Swapping residues in a minibinder for a phage tail terminator

The target, a Clostridium phage tail terminator family protein: MVALEDINKSIVKQVKQGLINTAYNAVGFSSTDIKEEIIRPCFYVEFFKNKTGKFNASNKERKLTTKLYYFALNPNKYKLELMEIQDLLEGTFLEGLKINDNFIINIDDGIEFDIDKQNGFLTATFDLYTIEEIPQDESIPYMDNLQIN

The starting binder, a 72-residue helical design: GKEKVKKMLKELEKLVKEDKDEEAEKQFGKILEEIVKMDGDEGEIMALLLAKLYAAFRNGDKALFMKIYNAN

Computed backbone of the complex, before any changes:
Amino acid sequence: MVALEDINKSIVKQVKQGLINTAYNAVGFSSTDIKEEIIRPCFYVEFFKNKTGKFNASNKERKLTTKLYYFALNPNKYKLELMEIQDLLEGTFLEGLKINDNFIINIDDGIEFDIDKQNGFLTATFDLYTIEEIPQDESIPYMDNLQIN
Amino acid sequence: GKEKVKKMLKELEKLVKEDKDEEAEKQFGKILEEIVKMDGDEGEIMALLLAKLYAAFRNGDKALFMKIYNAN
Repeated sequence: MVALEDINKSIVKQVKQGLINTAYNAVGFSSTDIKEEIIRPCFYVEFFKNKTGKFNASNKERKLTTKLYYFALNPNKYKLELMEIQDLLEGTFLEGLKINDNFIINIDDGIEFDIDKQNGFLTATFDLYTIEEIPQDESIPYMDNLQIN
Repeated sequence: GKEKVKKMLKELEKLVKEDKDEEAEKQFGKILEEIVKMDGDEGEIMALLLAKLYAAFRNGDKALFMKIYNAN
């Protein structure tokens, strides 16, 4: 199963690559707790609703909700900045999220954009859905009430 | 106003060219405050410009900073 840390690193890498030919190529990602003062502009990533389960005898599934934040430089004058970032992020994730050369996670339901007008930031919310093979030794179920003699 | 912000941007360009980073950072803050006072579309346009300039400045990309500044 792809680790959450690897998904996070892939999001960071893909955003940076999507912005490389723009004025925003230098904007960093905050790893700081959102309760602390955020140095603007910056991106920030949160994960929600990580649900995993068995898809069939040979595969497991995961659904992960991702929220990508962009905090505008000026929290009181952000309209054009956030519109530009939204356009760039739409393009950046058009083909899904690339984990590595052989693994792309499609963004099944698209990306929902929202602007927090009070705090001057954009959010991009999307779900990541994967089906991955269960390693042979891990595919044997643990069954508390099953006796195999 | 617009003319005040334009003068402040010219001083910012000088500070960046001279590698006076602490002074440039303070000048960014002053320009931010002046832009909030600007009404209408001009304030939004200046805010966008400053965001692009600051991104280049924070990365130490002086060439990109000057490209953005001279195009506007």

The site includes the target's loop residues A23, Y24, A26, V27, P41, L73, N74, N76 and K77, and a helix bearing K79, L80, E81 and E84. The binder meets it mainly through its second and third helices.

All structures and binding effects here are computed, not measured, and may be mistaken. Each mutant is built on and compared with the reference, the best design so far.

Q: Binder Q27 has no steady target contact, while V36, also in helix 2, rests on target N76. Does Q27L+V36N improve predicted recognition?

A: Yes, it improves, and this becomes the reference. N36 hydrogen-bonds to target N74, L27 stays clear, and binder L32 loses target L73. An amide plausibly suits this polar loop, though neither swap is tested alone.

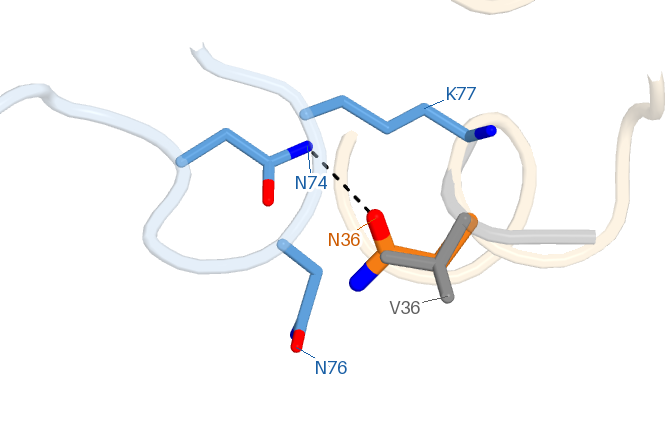
V36N beside target N74, N76 and K77, with the old side chain gray, the new one orange and target residues blue. Dashes in these pictures mark polar contacts in a single prediction; only those that persist from model to model count as bonds in the text.

Q: In helix 3, binder E44 lies against target K77 and L80, and R58 grazes A26, R40 and P41. Would E44A+R58F likely compromise the hold?

A: Yes, severely, in the prediction. No reliable bound arrangement emerges, so contacts cannot tell us which swap is responsible.

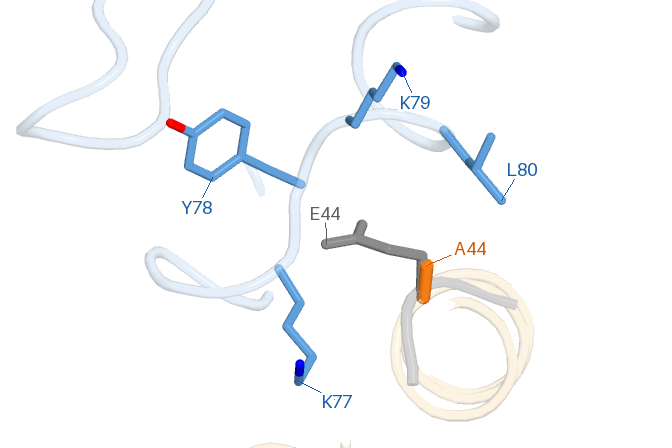
E44A with target K77, Y78, K79 and L80.

Q: Binder E13, in helix 1, and D61, in a loop, make no lasting target contact. What is your best estimate for E13S+D61N?

A: Binding is preserved, by this estimate, and the reference stays. Neither new residue engages the target, probably why removing these charges matters little.

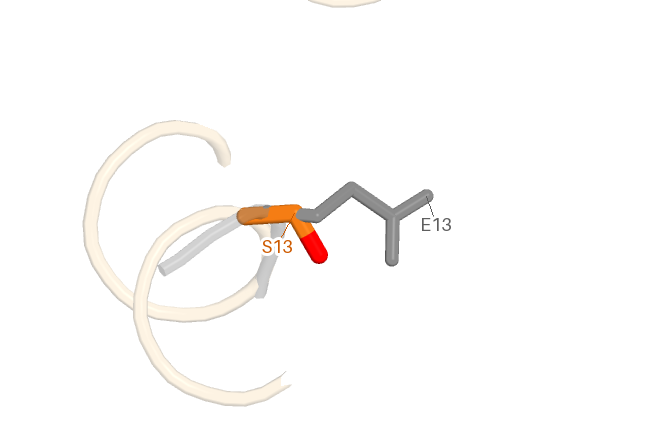
E13S, with no target residue close enough to draw.

Q: Binder A51, in helix 3, sits against target L73 and E81. Verdict on A51T?

A: Beneficial, as modelled, and we carry it forward. Threonine keeps both contacts and adds a hydrogen bond to E81. Its methyl and hydroxyl seem well matched to a spot between a leucine and a carboxylate.

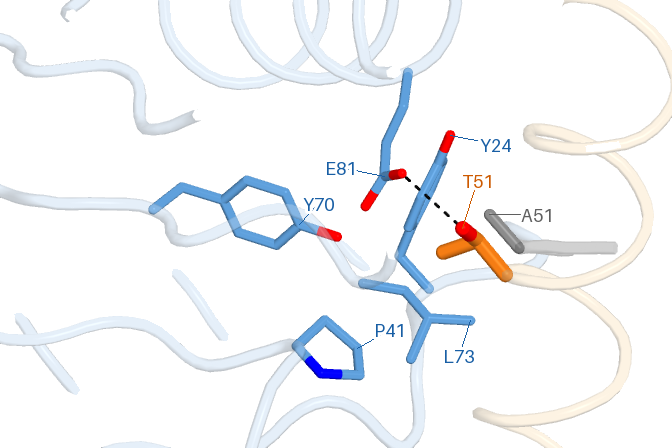
A51T among target Y24, P41, Y70, L73 and E81.

Q: Binder A47, a helical turn earlier, presses on target K77. Is the A47Y variant predicted to bind more strongly?

A: No, it appears far weaker and is dropped. The complex cannot be modelled with confidence; perhaps there is no room for a ring beside K77.

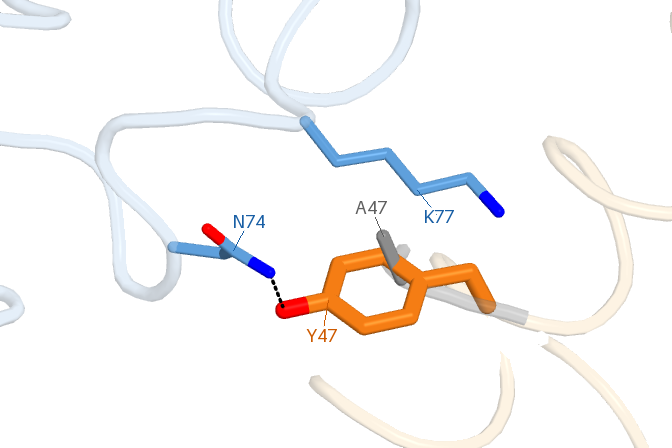
A47Y near target N74 and K77.

Q: Binder K67, in helix 4, has no steady target partner. Does K67A improve recognition?

A: No; predicted recognition is essentially unaffected, and K67 stays. Alanine finds no partner either, as befits a position outside the interface.

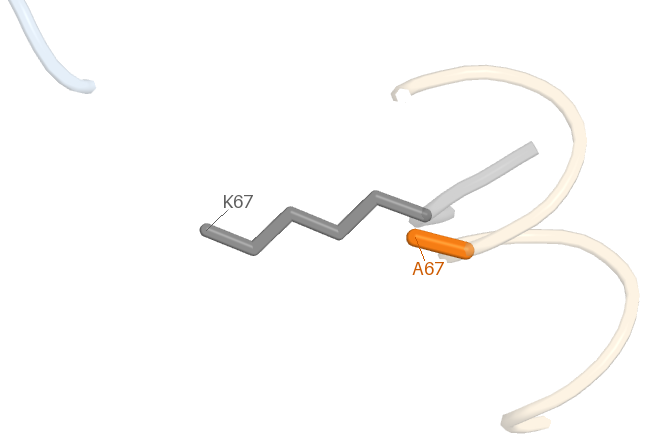
K67A, with no target residue within drawing range.

Q: Binder L32, in helix 2, leans on target L73 and N74 in this comparison. Would L32M likely compromise the hold?

A: Unlikely; the predicted hold is about the same, so leucine stays. Methionine, similarly hydrophobic, covers both residues, although binder L50 loses touch with L73.

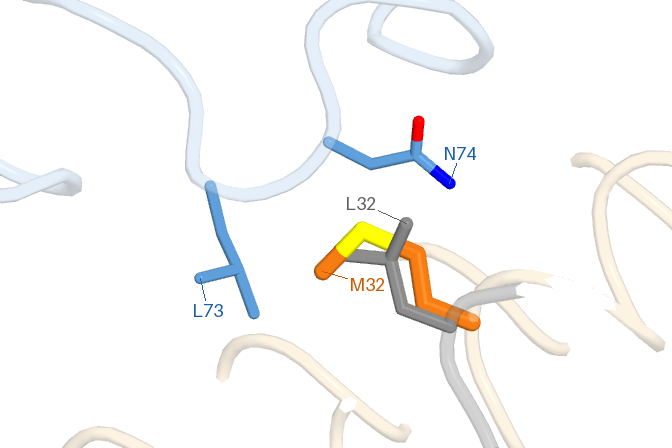
L32M beside target L73 and N74.

Q: In helix 3, binder L50 contacts target L73, and N59 contacts target A26. Would you estimate that L50I+N59L strengthens, weakens or preserves binding?

A: Weakens it greatly, by this estimate, so both are discarded. I50 only brushes L73, while L59 still meets A26. Binder N36 gains target N76, and L32 loses N74. Isoleucine's branching near the backbone might disturb how the helices sit, but either swap could be responsible.

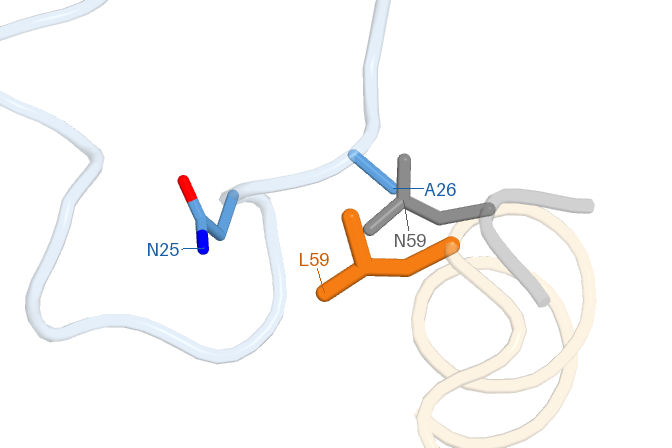
N59L with target N25 and A26.

Q: Binder A55, in helix 3, just reaches target A23, A26 and V27; L64, in helix 4, has no steady contact. Verdict on A55I+L64Q?

A: Strongly beneficial in the prediction, and this is our new reference. I55 nestles against target Y24, A26, V27 and P41, while Q64 only skims A23. Filling that largely nonpolar patch is the likelier explanation, though the swaps arrive together.

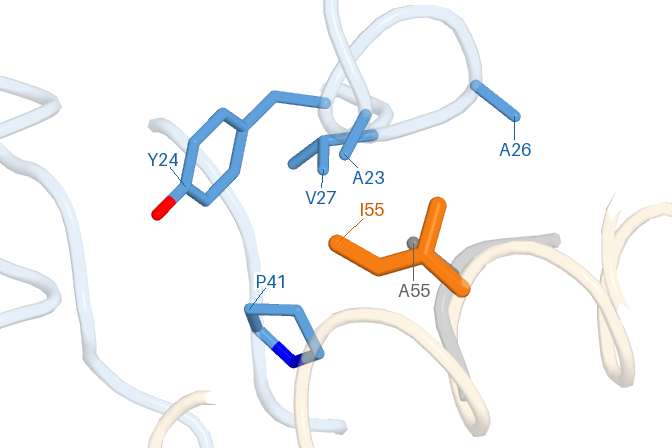
A55I amid target A23, Y24, A26, V27 and P41.

Q: Binder A47 still rests on target K77, and R58 now grazes I39. Is A47R+R58N predicted to bind more strongly?

A: No, it appears much weaker, and we keep neither swap. R47 brings its positive charge against K77, and N58 has no steady contact. Binder Q64 gains a hydrogen bond to the target's T22 backbone, but L32 and N36 let go of target N74, and I35 of K77. Bulk and repulsion at 47 may be displacing helix 2.

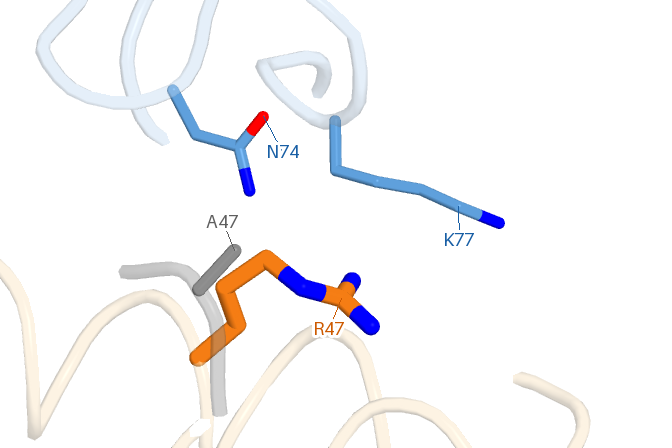
A47R near target N74 and K77.

Q: Binder K52, in helix 3, lies along target A23 and Y24 and forms a salt bridge with E84. Does K52H improve recognition?

A: No; modelled recognition is comparable, and lysine remains. Histidine keeps the packing and hydrogen-bonds to Y24 and E84, which apparently makes up for the salt bridge.

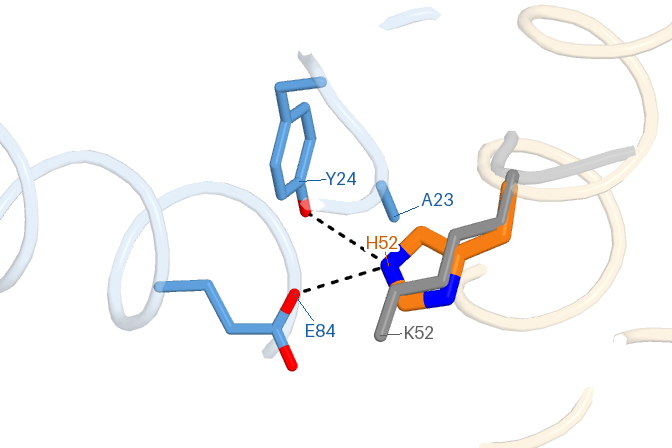
K52H with target A23, Y24 and E84.

Q: Binder E44 touches target K77 and L80 and hydrogen-bonds to the K79 backbone. Would E44P likely compromise the hold?

A: Unlikely; the computed hold barely changes, and E44 stays. Proline keeps only the L80 contact, so the others look dispensable, at least with proline here, early in the helix, where it is often tolerated.

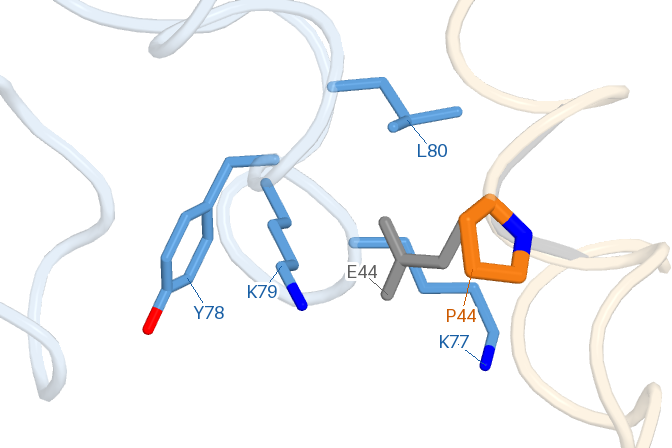
E44P with target K77, Y78, K79 and L80.

Q: In the current reference, binder L32 contacts only target N74. What is your estimate for L32M on this background?

A: Binding is preserved, by this estimate, and the reference stands. Methionine reaches L73 as well, but an extra contact need not bring a gain.

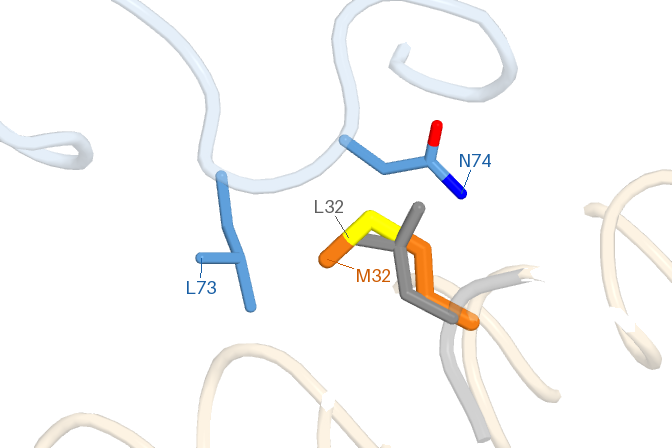
L32M against target L73 and N74.

Q: Binder L32 meets target N74, and I45, in helix 3, lightly touches target L80. Verdict on L32M+I45K?

A: Neutral, as predicted by the model, so neither is kept. M32 again adds L73, and K45 only skirts L80. Since L32M alone changes little, position 45 seems peripheral enough to accept a charge.

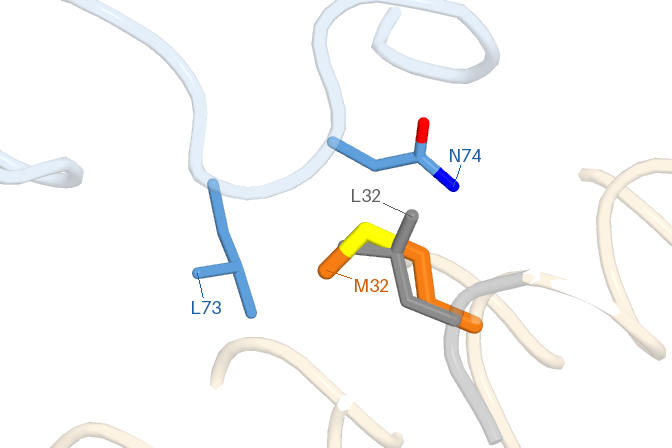
L32M, here paired with I45K, beside target L73 and N74.

Q: Binder E44 engages target K77, K79 and L80, while I55 covers Y24, A26, V27 and P41. Is E44D+I55M predicted to bind more strongly?

A: No, it appears weaker and is set aside. D44 retains only L80, and both M55 and binder K52 lose target Y24. Proline gave up the same contacts at 44 without cost, so suspicion falls on methionine's fit, though aspartate is not cleared.

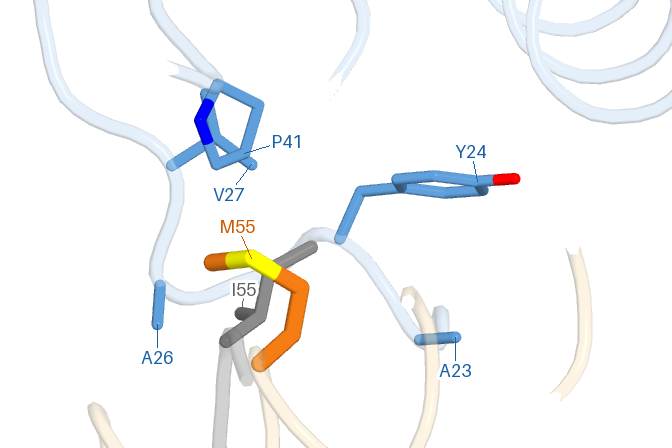
I55M among target A23, Y24, A26, V27 and P41.

Q: Binder N36 hydrogen-bonds to target N74, and I55 occupies the patch around Y24 and V27. Does N36V+I55A improve recognition?

A: No, predicted recognition worsens sharply, and the reference is unchanged. V36 returns to target N76, and A55 scarcely reaches A23, A26 and V27. This supports the value of N36 and I55 as a pair without separating their shares.

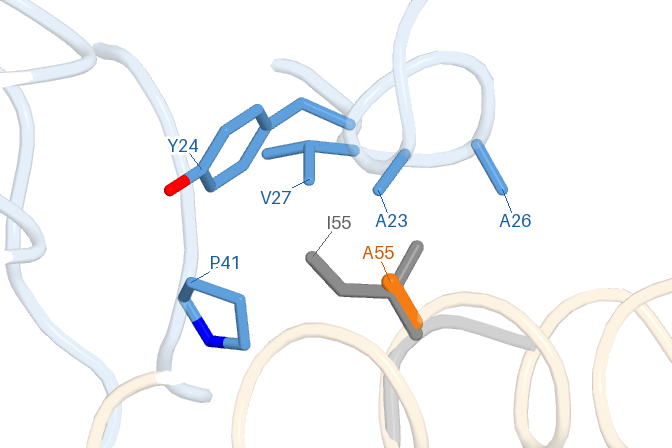
I55A with target A23, Y24, A26, V27 and P41.

Q: Binder G43, in helix 3, grazes target K77, and R58 grazes I39. Would G43A+R58N likely compromise the hold?

A: Unlikely; the predicted hold is much the same, and neither is adopted. A43 settles against K77 as binder I35 loses it, possibly an even trade, and N58 has no steady contact. Tolerance of R58N here points toward A47R as the cause of that earlier pair's decline.

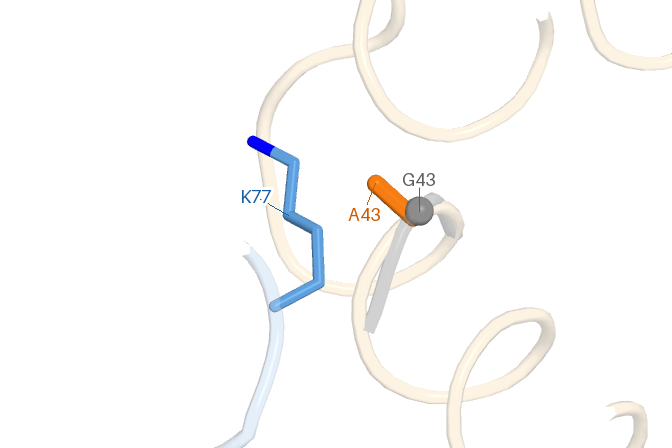
G43A beside target K77.

The best design overall carries Q27L+V36N+A51T+A55I+L64Q. It has a confidently modelled interface and is predicted to bind far better than the start.

Its sequence: GKEKVKKMLKELEKLVKEDKDEEAEKLFGKILEEINKMDGDEGEIMALLLTKLYIAFRNGDKAQFMKIYNAN

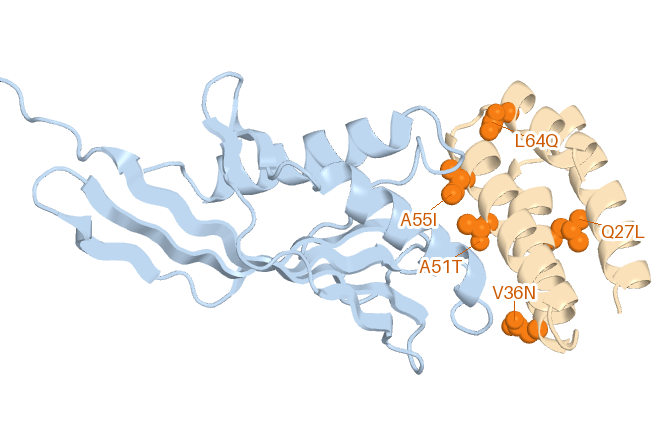
The final complex, target pale blue and binder pale orange, with side chains that differ from the start as orange spheres.

What does this target want from a binder? The predictions favor a branched hydrophobic side chain at 55, isoleucine among those tried, against target Y24, A26, V27 and P41. They favor threonine at 51, packing on L73 and hydrogen-bonding to E81, and probably asparagine at 36, hydrogen-bonding to N74. Position 47 seems to need a small residue beside K77, while 52 accepts lysine or histidine as a partner for E84.

Around these, binder L48 lies on target L80, E81 and E84, Y54 on P41 and L73, and I35 on K77, which also hydrogen-bonds to the M38 backbone; none of these is varied. Position 32 takes leucine or methionine, and 44 glutamate or proline.

The predictions argue against a large side chain at 47, whether aromatic or positive, and probably against alanine or methionine at 55. They also disfavor E44A+R58F and L50I+N59L, without showing which swap in each pair is responsible.